# Mutating a nanobody against a TfoX N-terminal domain-containing protein

The target is a TfoX N-terminal domain-containing protein from an Anaerolineales bacterium.

Target sequence: MGDKKTNSAYEIGEALLKTLSVVGDVNGRKMFGGYGIFEDGAMFALVSSKGDIHFKVGDSNRAKYEAAGSKQFHHMPYFQLPEAIYQEDDDLFAWAKESIAIAHATKKKKK

Starting nanobody, numbered sequentially along its chain: QVQLQESGGGLVQPGGSLRLSCAASGTIILLDLRGWYRQAPGKERELVASITGDGTANYAESVEGRFTISRDNVKNTLYLQMNSLKPEDTAMYYCRDLILKSWGQGTQVTVSS

Co-folded model of the target and the binder:
Amino acid sequence: MGDKKTNSAYEIGEALLKTLSVVGDVNGRKMFGGYGIFEDGAMFALVSSKGDIHFKVGDSNRAKYEAAGSKQFHHMPYFQLPEAIYQEDDDLFAWAKESIAIAHATKKKKK
Amino acid sequence: QVQLQESGGGLVQPGGSLRLSCAASGTIILLDLRGWYRQAPGKERELVASITGDGTANYAESVEGRFTISRDNVKNTLYLQMNSLKPEDTAMYYCRDLILKSWGQGTQVTVSS
Repeated sequence: MGDKKTNSAYEIGEALLKTLSVVGDVNGRKMFGGYGIFEDGAMFALVSSKGDIHFKVGDSNRAKYEAAGSKQFHHMPYFQLPEAIYQEDDDLFAWAKESIAIAHATKKKKK
Repeated sequence: QVQLQESGGGLVQPGGSLRLSCAASGTIILLDLRGWYRQAPGKERELVASITGDGTANYAESVEGRFTISRDNVKNTLYLQMNSLKPEDTAMYYCRDLILKSWGQGTQVTVSS
């Protein structure tokens, strides 16, 4: 976590993990400076050291992230989740399920 | 969007207690994490305590056992009960929505004999 005393990546990651527990067998892991979120062994989300939530993106869901102006995380297939998605409705769950399916389809074990 | 307003700060003697409140306007969202930060003179703002929508709390080491974070989701209000206050707890205290990254205006807590 960037500055362990002031950054919230772990707290945000744990909150996201608990919220997403209903969509599958989700587990979290501290990453250097951030937090990775896995479903049945496939990483589909991460929280960066700055506390920004990112979901995995593939060809099937890229257009809506780009239309929202989401930033890509370090040239990886993870884009910042638009704020509107985690507000008042179930879009959070729908977008998470898409990223879970993409994560399993790609199965990138080296990274 | 959410707007946050703190209250309950004041001057208190060492060993005393205060209860801070943070009224929020706007709709409670599904992913929900709120907390209290503080900033002492000459120091950086630091997280004191956080709480999820379902009530799971975390605390900075410096306040654990003395401070209690809680929330009332019906009133959309966040609380910080501060007991056994010390001079080093003197700071401006801020309510924050950690997901939407919103800040309140702050309420001053001063612990002085």

Every structure and binding outcome here is computed rather than measured.

## Round 1: L33S

Q: Binder L33, in CDR1, rests against target E11, I12 and A15. Would you expect L33S to loosen the nanobody's hold?

A: Yes, the predicted hold loosens greatly, and no reliable pose emerges. Small, polar serine probably cannot cover this largely nonpolar helix patch.

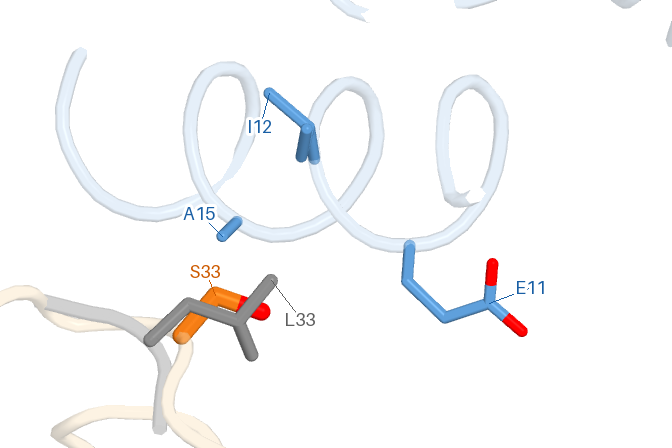
L33S, overlaid on the earlier pose near target E11, I12 and A15, with the old side chain gray, the new orange and target residues blue. Dashes in these pictures mark polar contacts in a single prediction; the text follows the consensus of the predictions, so the two can differ.

## Round 2: L98I

Q: Binder L98, in CDR3, grazes target S8 and I12. What would you expect from L98I?

A: Expect roughly unchanged binding. Isoleucine sits more snugly against target I12, without a clear advantage here. The starting design remains the current lead.

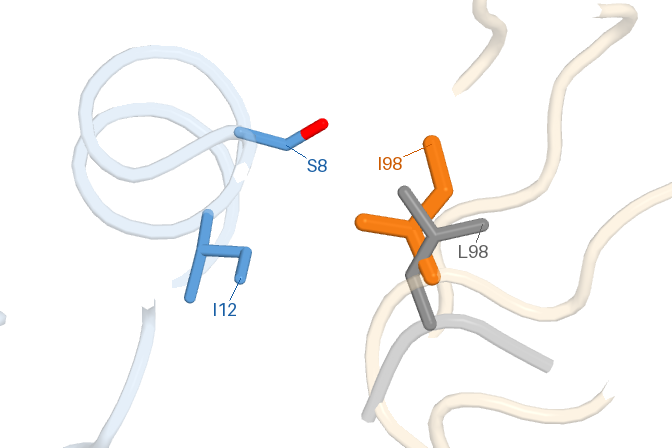
L98I beside target S8 and I12.

## Round 3: L30F, L33Y, L98G

Q: Binder L30, in CDR1, contacts target T19 and F93, while L33 and L98 adjoin target I12. Does binding rise after L30F, L33Y and L98G?

A: No, predicted binding falls steeply, leaving the pose uncertain. The rings may crowd the interface, or glycine may slacken CDR3; their effects cannot be separated.

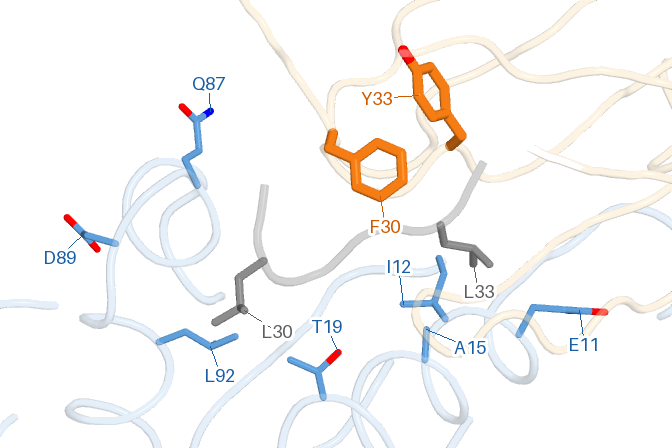
L33Y and L30F, overlaid on the earlier pose near target I12, A15 and T19.

## Round 4: N58K

Q: Binder N58, in CDR2, makes no lasting target contact. In what direction, if any, would N58K move binding?

A: Sharply downward, in the prediction. The nanobody has no convincing placement, which the original contacts do not explain.

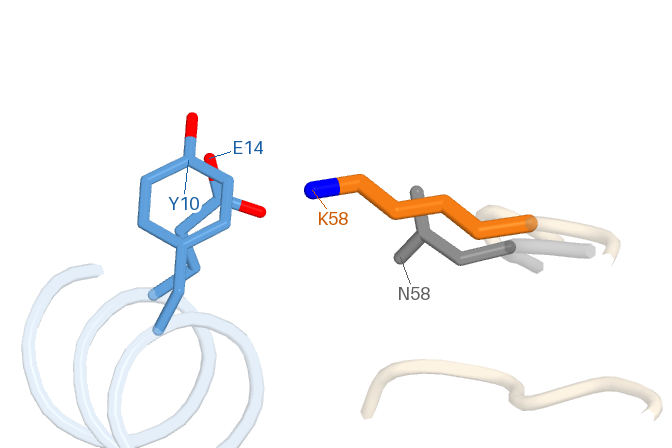
N58K, overlaid on the earlier pose near target Y10 and E14.

## Round 5: I29V, S50Y, L98T

Q: Binder I29 (CDR1) meets target Y86 and Q87, S50 (CDR2) brushes target E11, and L98 grazes target S8 and I12. How should I29V with S50Y and L98T rank against the current lead?

A: Far below it in predicted binding, with no dependable pose. Tyrosine may be too bulky at position 50, though no mutation is isolated.

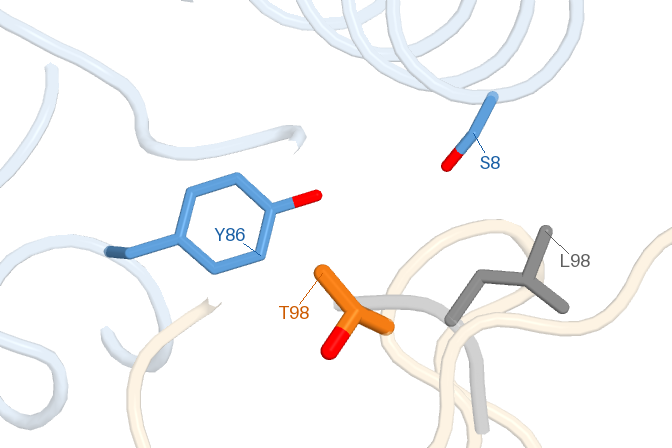
L98T beside target S8 and Y86.

## Round 6: S50Y, N58D, L100D

Q: Binder S50 skims target E11, N58 lacks a steady partner, and L100 (CDR3) leans on target E83. Would you expect S50Y, N58D and L100D to loosen the hold?

A: Yes, the modelled hold is much looser and the pose unresolved. The aspartates may repel this acidic surface, but the tyrosine could also be responsible.

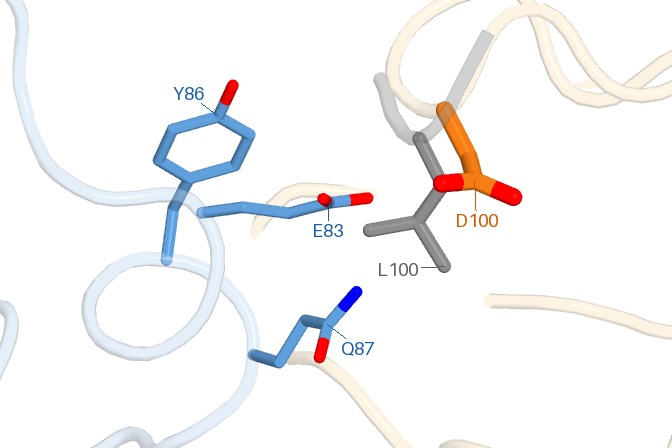
L100D beside target E83, Y86 and Q87.

## Round 7: I99Y

Q: Binder I99, in CDR3, nestles against target I12 and Y86. What would you expect from I99Y?

A: Expect far weaker binding. No trustworthy pose forms, perhaps because tyrosine is too large for the space between these helix residues.

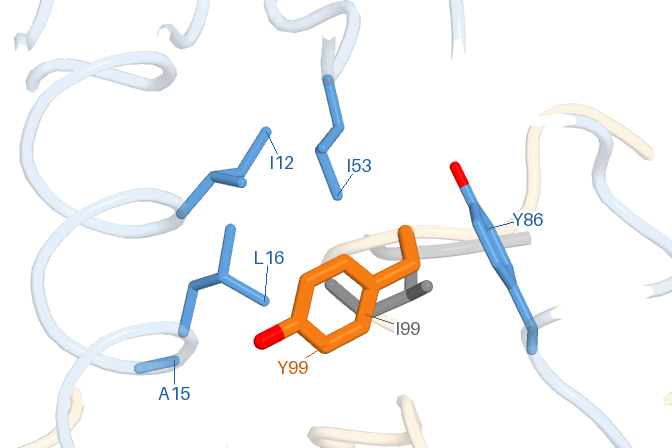
I99Y among target I12, L16 and Y86.

## Round 8: L98R

Q: Binder L98 lightly touches target S8 and I12. Does binding rise after L98R?

A: No, it is predicted to fall heavily, with no settled pose. A long, charged side chain plausibly fits poorly beside the target's nonpolar I12.

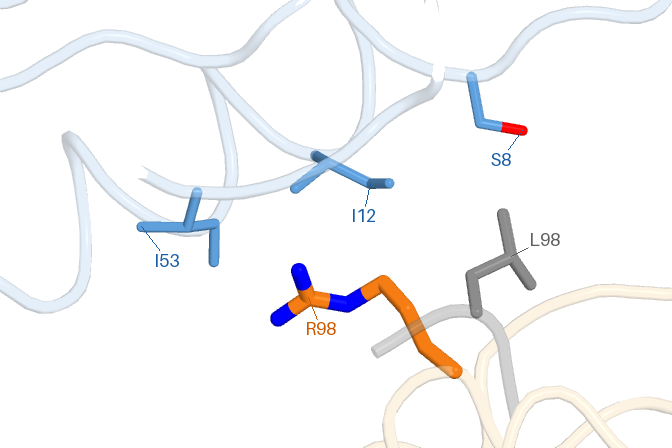
L98R, overlaid on the earlier pose near target S8, I12 and I53.

## Round 9: T27Y, I29L, K101N

Q: Binder T27 (CDR1) has no steady partner, and I29 meets target Y86 and Q87. Binder K101 (CDR3) hydrogen-bonds to target G51's backbone and forms a salt bridge with target D52. Which way, if any, would T27Y, I29L and K101N move binding?

A: Predicted binding moves far downward, and the placement becomes unreliable. Losing the lysine's charge is a reasonable suspect, although either CDR1 mutation could contribute.

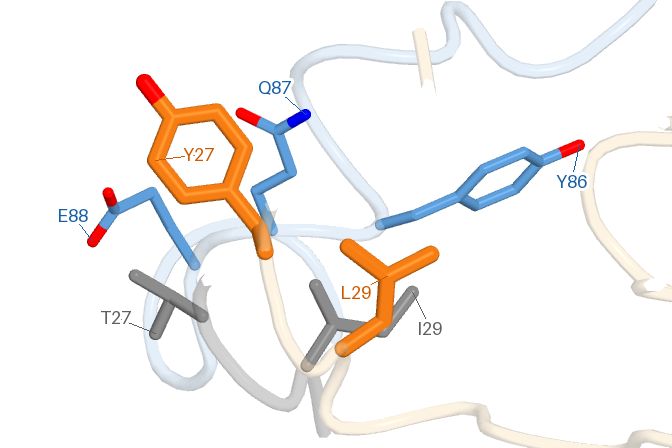
I29L and T27Y near target Y86, Q87 and E88.

## Round 10: L30S, L33H, L100R

Q: Binder L30 covers target T19 and F93, L33 covers target E11, I12 and A15, and L100 meets target E83. Where should L30S with L33H and L100R rank?

A: Far below the current lead in computed binding, without a credible pose. Making three leucines polar probably removes too much hydrophobic packing.

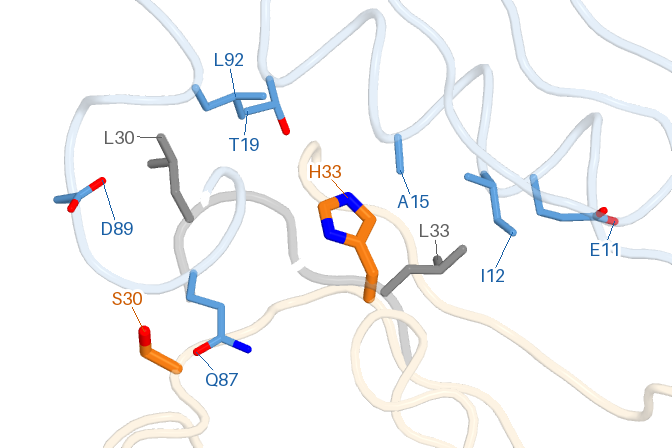
L33H and L30S, overlaid on the earlier pose near target I12, A15 and T19.

## Round 11: I99R

Q: Binder I99 lies against target I12 and Y86. Would you expect I99R to loosen the hold?

A: Yes, the predicted hold loosens drastically, and the pose is uncertain. Like tyrosine, arginine is probably too large and polar for this site.

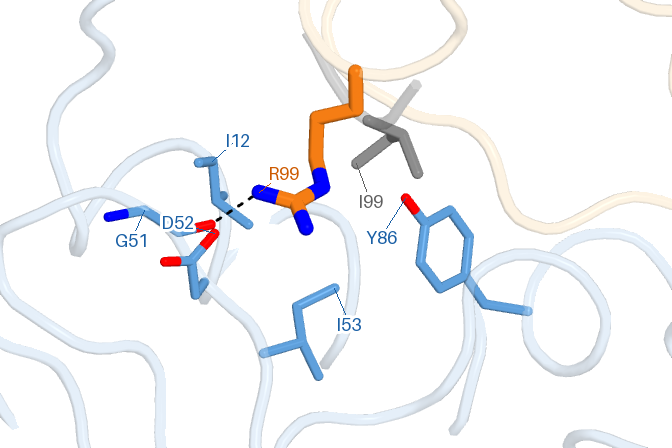
I99R among target I12, D52 and Y86.

## Round 12: I29G, T52L, N58K

Q: Binder I29 contacts target Y86 and Q87, T52 (CDR2) just reaches target A15, and N58 has no steady partner. What would you expect from I29G, T52L and N58K?

A: Expect stronger binding; all three mutations enter the current lead. Binder L52 packs against target A15 and K18, and K58 forms a salt bridge with target E14. Binder G29 only brushes target Y86, while L100 gains contact with target Q87.

Added packing and charge pairing may secure CDR2 along the helix. Since N58K alone fares badly, its effect apparently depends on its companions, and no single mutation can take the credit.

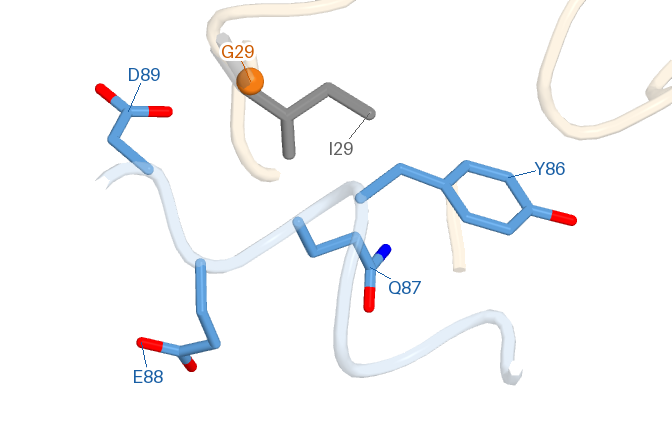
I29G near target Y86, Q87 and D89.

## Round 13: R96W

Q: Binder R96, in CDR3, hydrogen-bonds to the backbone of target T6. Does binding rise after R96W?

A: No, computed binding drops sharply. Tryptophan finds no lasting contact, and binder Y37 loses its packing on target T6. The rigid ring probably cannot reach this loop as flexible arginine does.

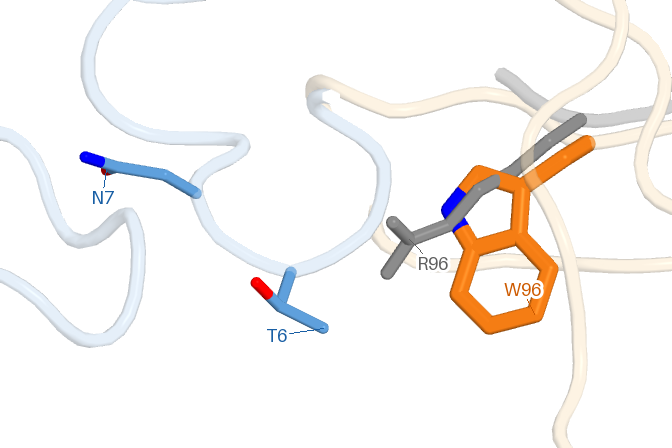
R96W near target T6 and N7.

## Round 14: L98I

Q: In the current lead, binder L98 still only grazes target S8 and I12. In what direction, if any, would L98I move binding now?

A: Upward, the prediction says, and the mutation is kept. Binder I98 packs against target I12, and R96 gains a hydrogen bond to target S8. Binder L33, Y37 and L47 lose packing on target I12, T6 and E11, respectively. The same swap is neutral in round 2, so isoleucine's branched shape seems to pay off only in the altered interface.

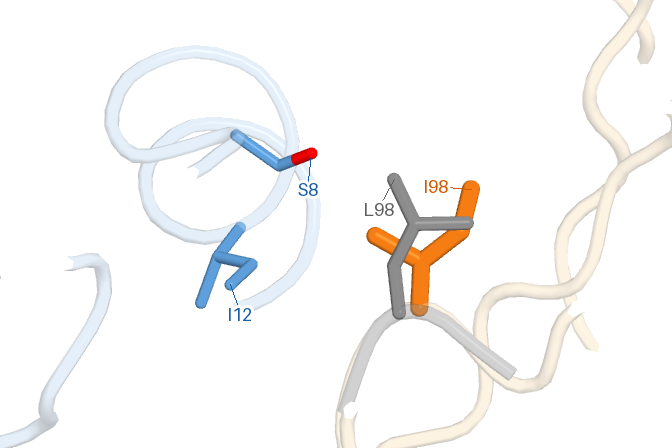
L98I beside target S8 and I12.

## Round 15: K101G

Q: Binder K101 hydrogen-bonds to the backbone of target K50 and G51, rests on G51 and pairs with target D52. How should K101G rank against the current lead?

A: Below it in predicted binding. Glycine keeps none of these contacts, and binder L47's renewed packing on target E11 apparently cannot compensate.

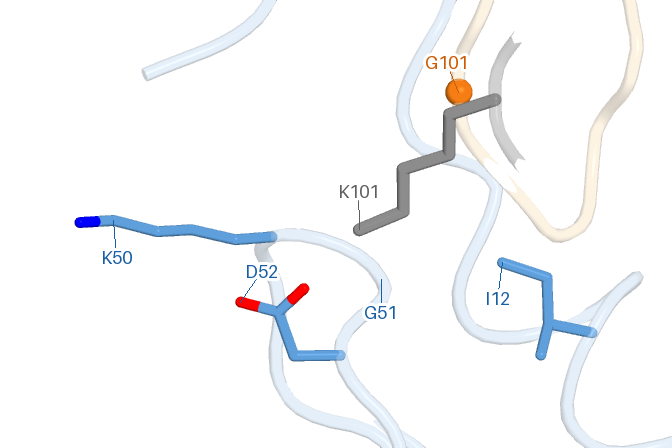
K101G near target K50, G51 and D52.

## Round 16: I99V

Q: Binder I99 spans target I12 and Y86. Would you expect I99V to loosen the hold?

A: Yes, the modelled hold loosens. Valine keeps target Y86 but loses I12, suggesting it is too short. Binder L33 and Y37 regain packing, but R96 and K101 lose their hydrogen bonds to target S8 and G51, respectively.

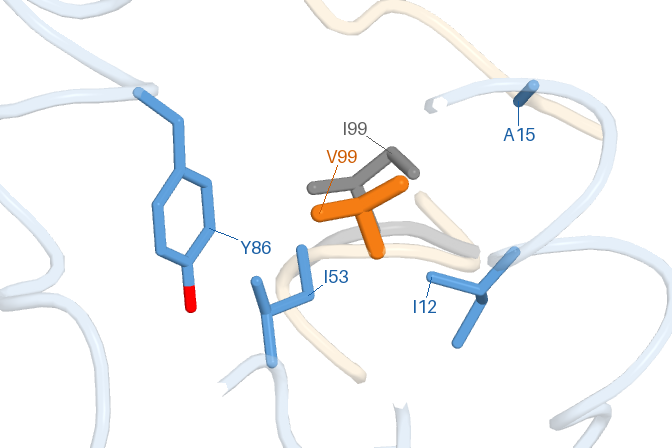
I99V among target I12, A15 and Y86.

## Round 17: G53Y

Q: Binder G53, in CDR2, has no persistent target contact. What would you expect from G53Y?

A: Expect stronger binding, so Y53 joins the current lead. It makes no steady contact either, but binder L30 gains a backbone hydrogen bond with target T19, and L31 gains packing on target T19 and L92. The benefit looks indirect, perhaps from steadying neighbouring CDR1.

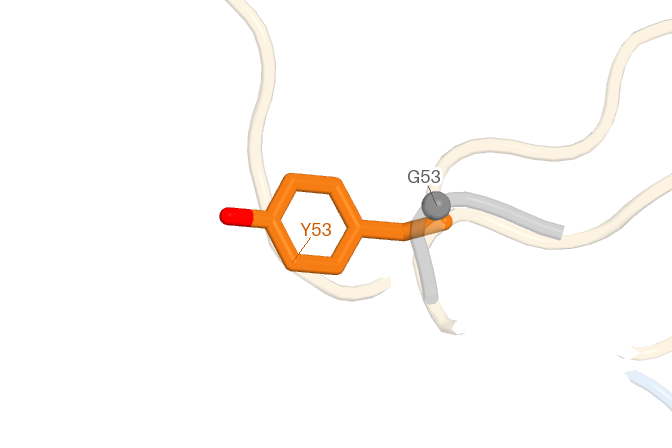
G53Y, with no target residue close enough to draw.

## Round 18: L30M, L31F, L33F

Q: Binder L30 packs against target D89 and F93, with backbone hydrogen bonds to T19 and D89. Binder L31 touches target A15, L16, T19, Y86 and L92, and L33 meets target E11 and A15. Does binding rise after L30M, L31F and L33F?

A: No, predicted binding falls greatly, and no reliable pose remains. The rings may overfill sites that suit leucine, though methionine could share the blame.

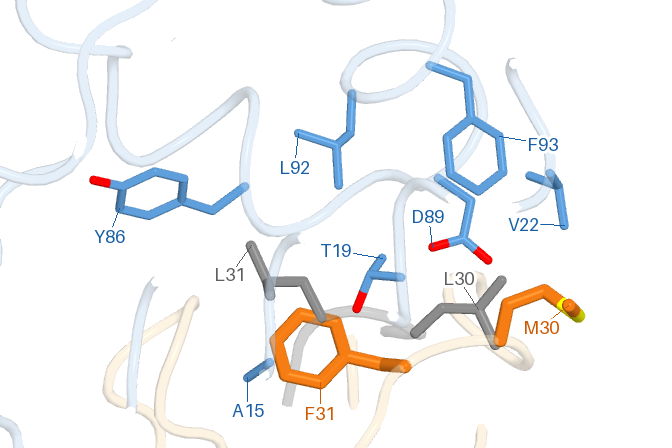
L31F and L30M near target A15, T19, Y86 and F93.

## What this target wants from a binder

The best design carries I29G, T52L, G53Y, N58K and L98I. It is predicted to bind far better than the start, with a confidently modelled interface.

Final sequence: QVQLQESGGGLVQPGGSLRLSCAASGTIGLLDLRGWYRQAPGKERELVASILYDGTAKYAESVEGRFTISRDNVKNTLYLQMNSLKPEDTAMYYCRDIILKSWGQGTQVTVSS

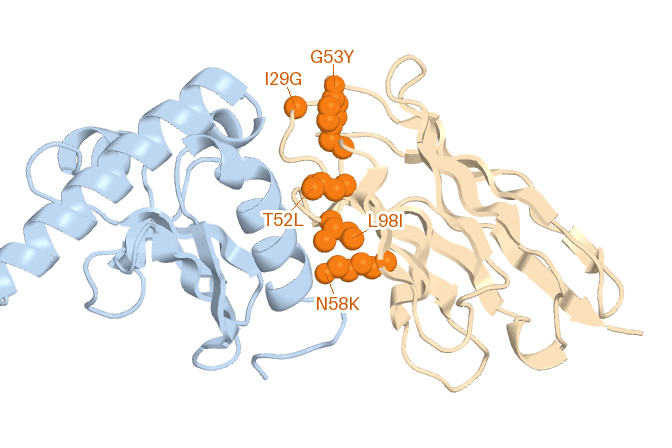
The final complex, with the target pale blue, the binder pale orange and mutated side chains as orange spheres.

The predictions favor medium-sized aliphatic side chains against the target's helices: binder L30, L31, L33, I98, I99 and L100, covering the surface around target I12, A15 and Y86. Position 99 is especially particular, with both larger and smaller replacements faring worse.

Around this core, they favor matched polar partners: binder R96 with target T6 and S8, and binder K101 with target D52 and the adjoining backbone. In CDR2, L52 and K58 are favored as a set with G29 in CDR1, and Y53 seems to help indirectly. Binder D54 and T56 engage target K18, and framework Y37, L47 and W103 add contacts, though none of these is tested by mutation.

The predictions argue against serine at binder position 33, arginine at 98 or 99, and losing the long basic side chains at 96 or 101. Aromatic replacements for the CDR1 leucines and added acidic residues also look unfavorable, although that evidence comes only from combined mutations.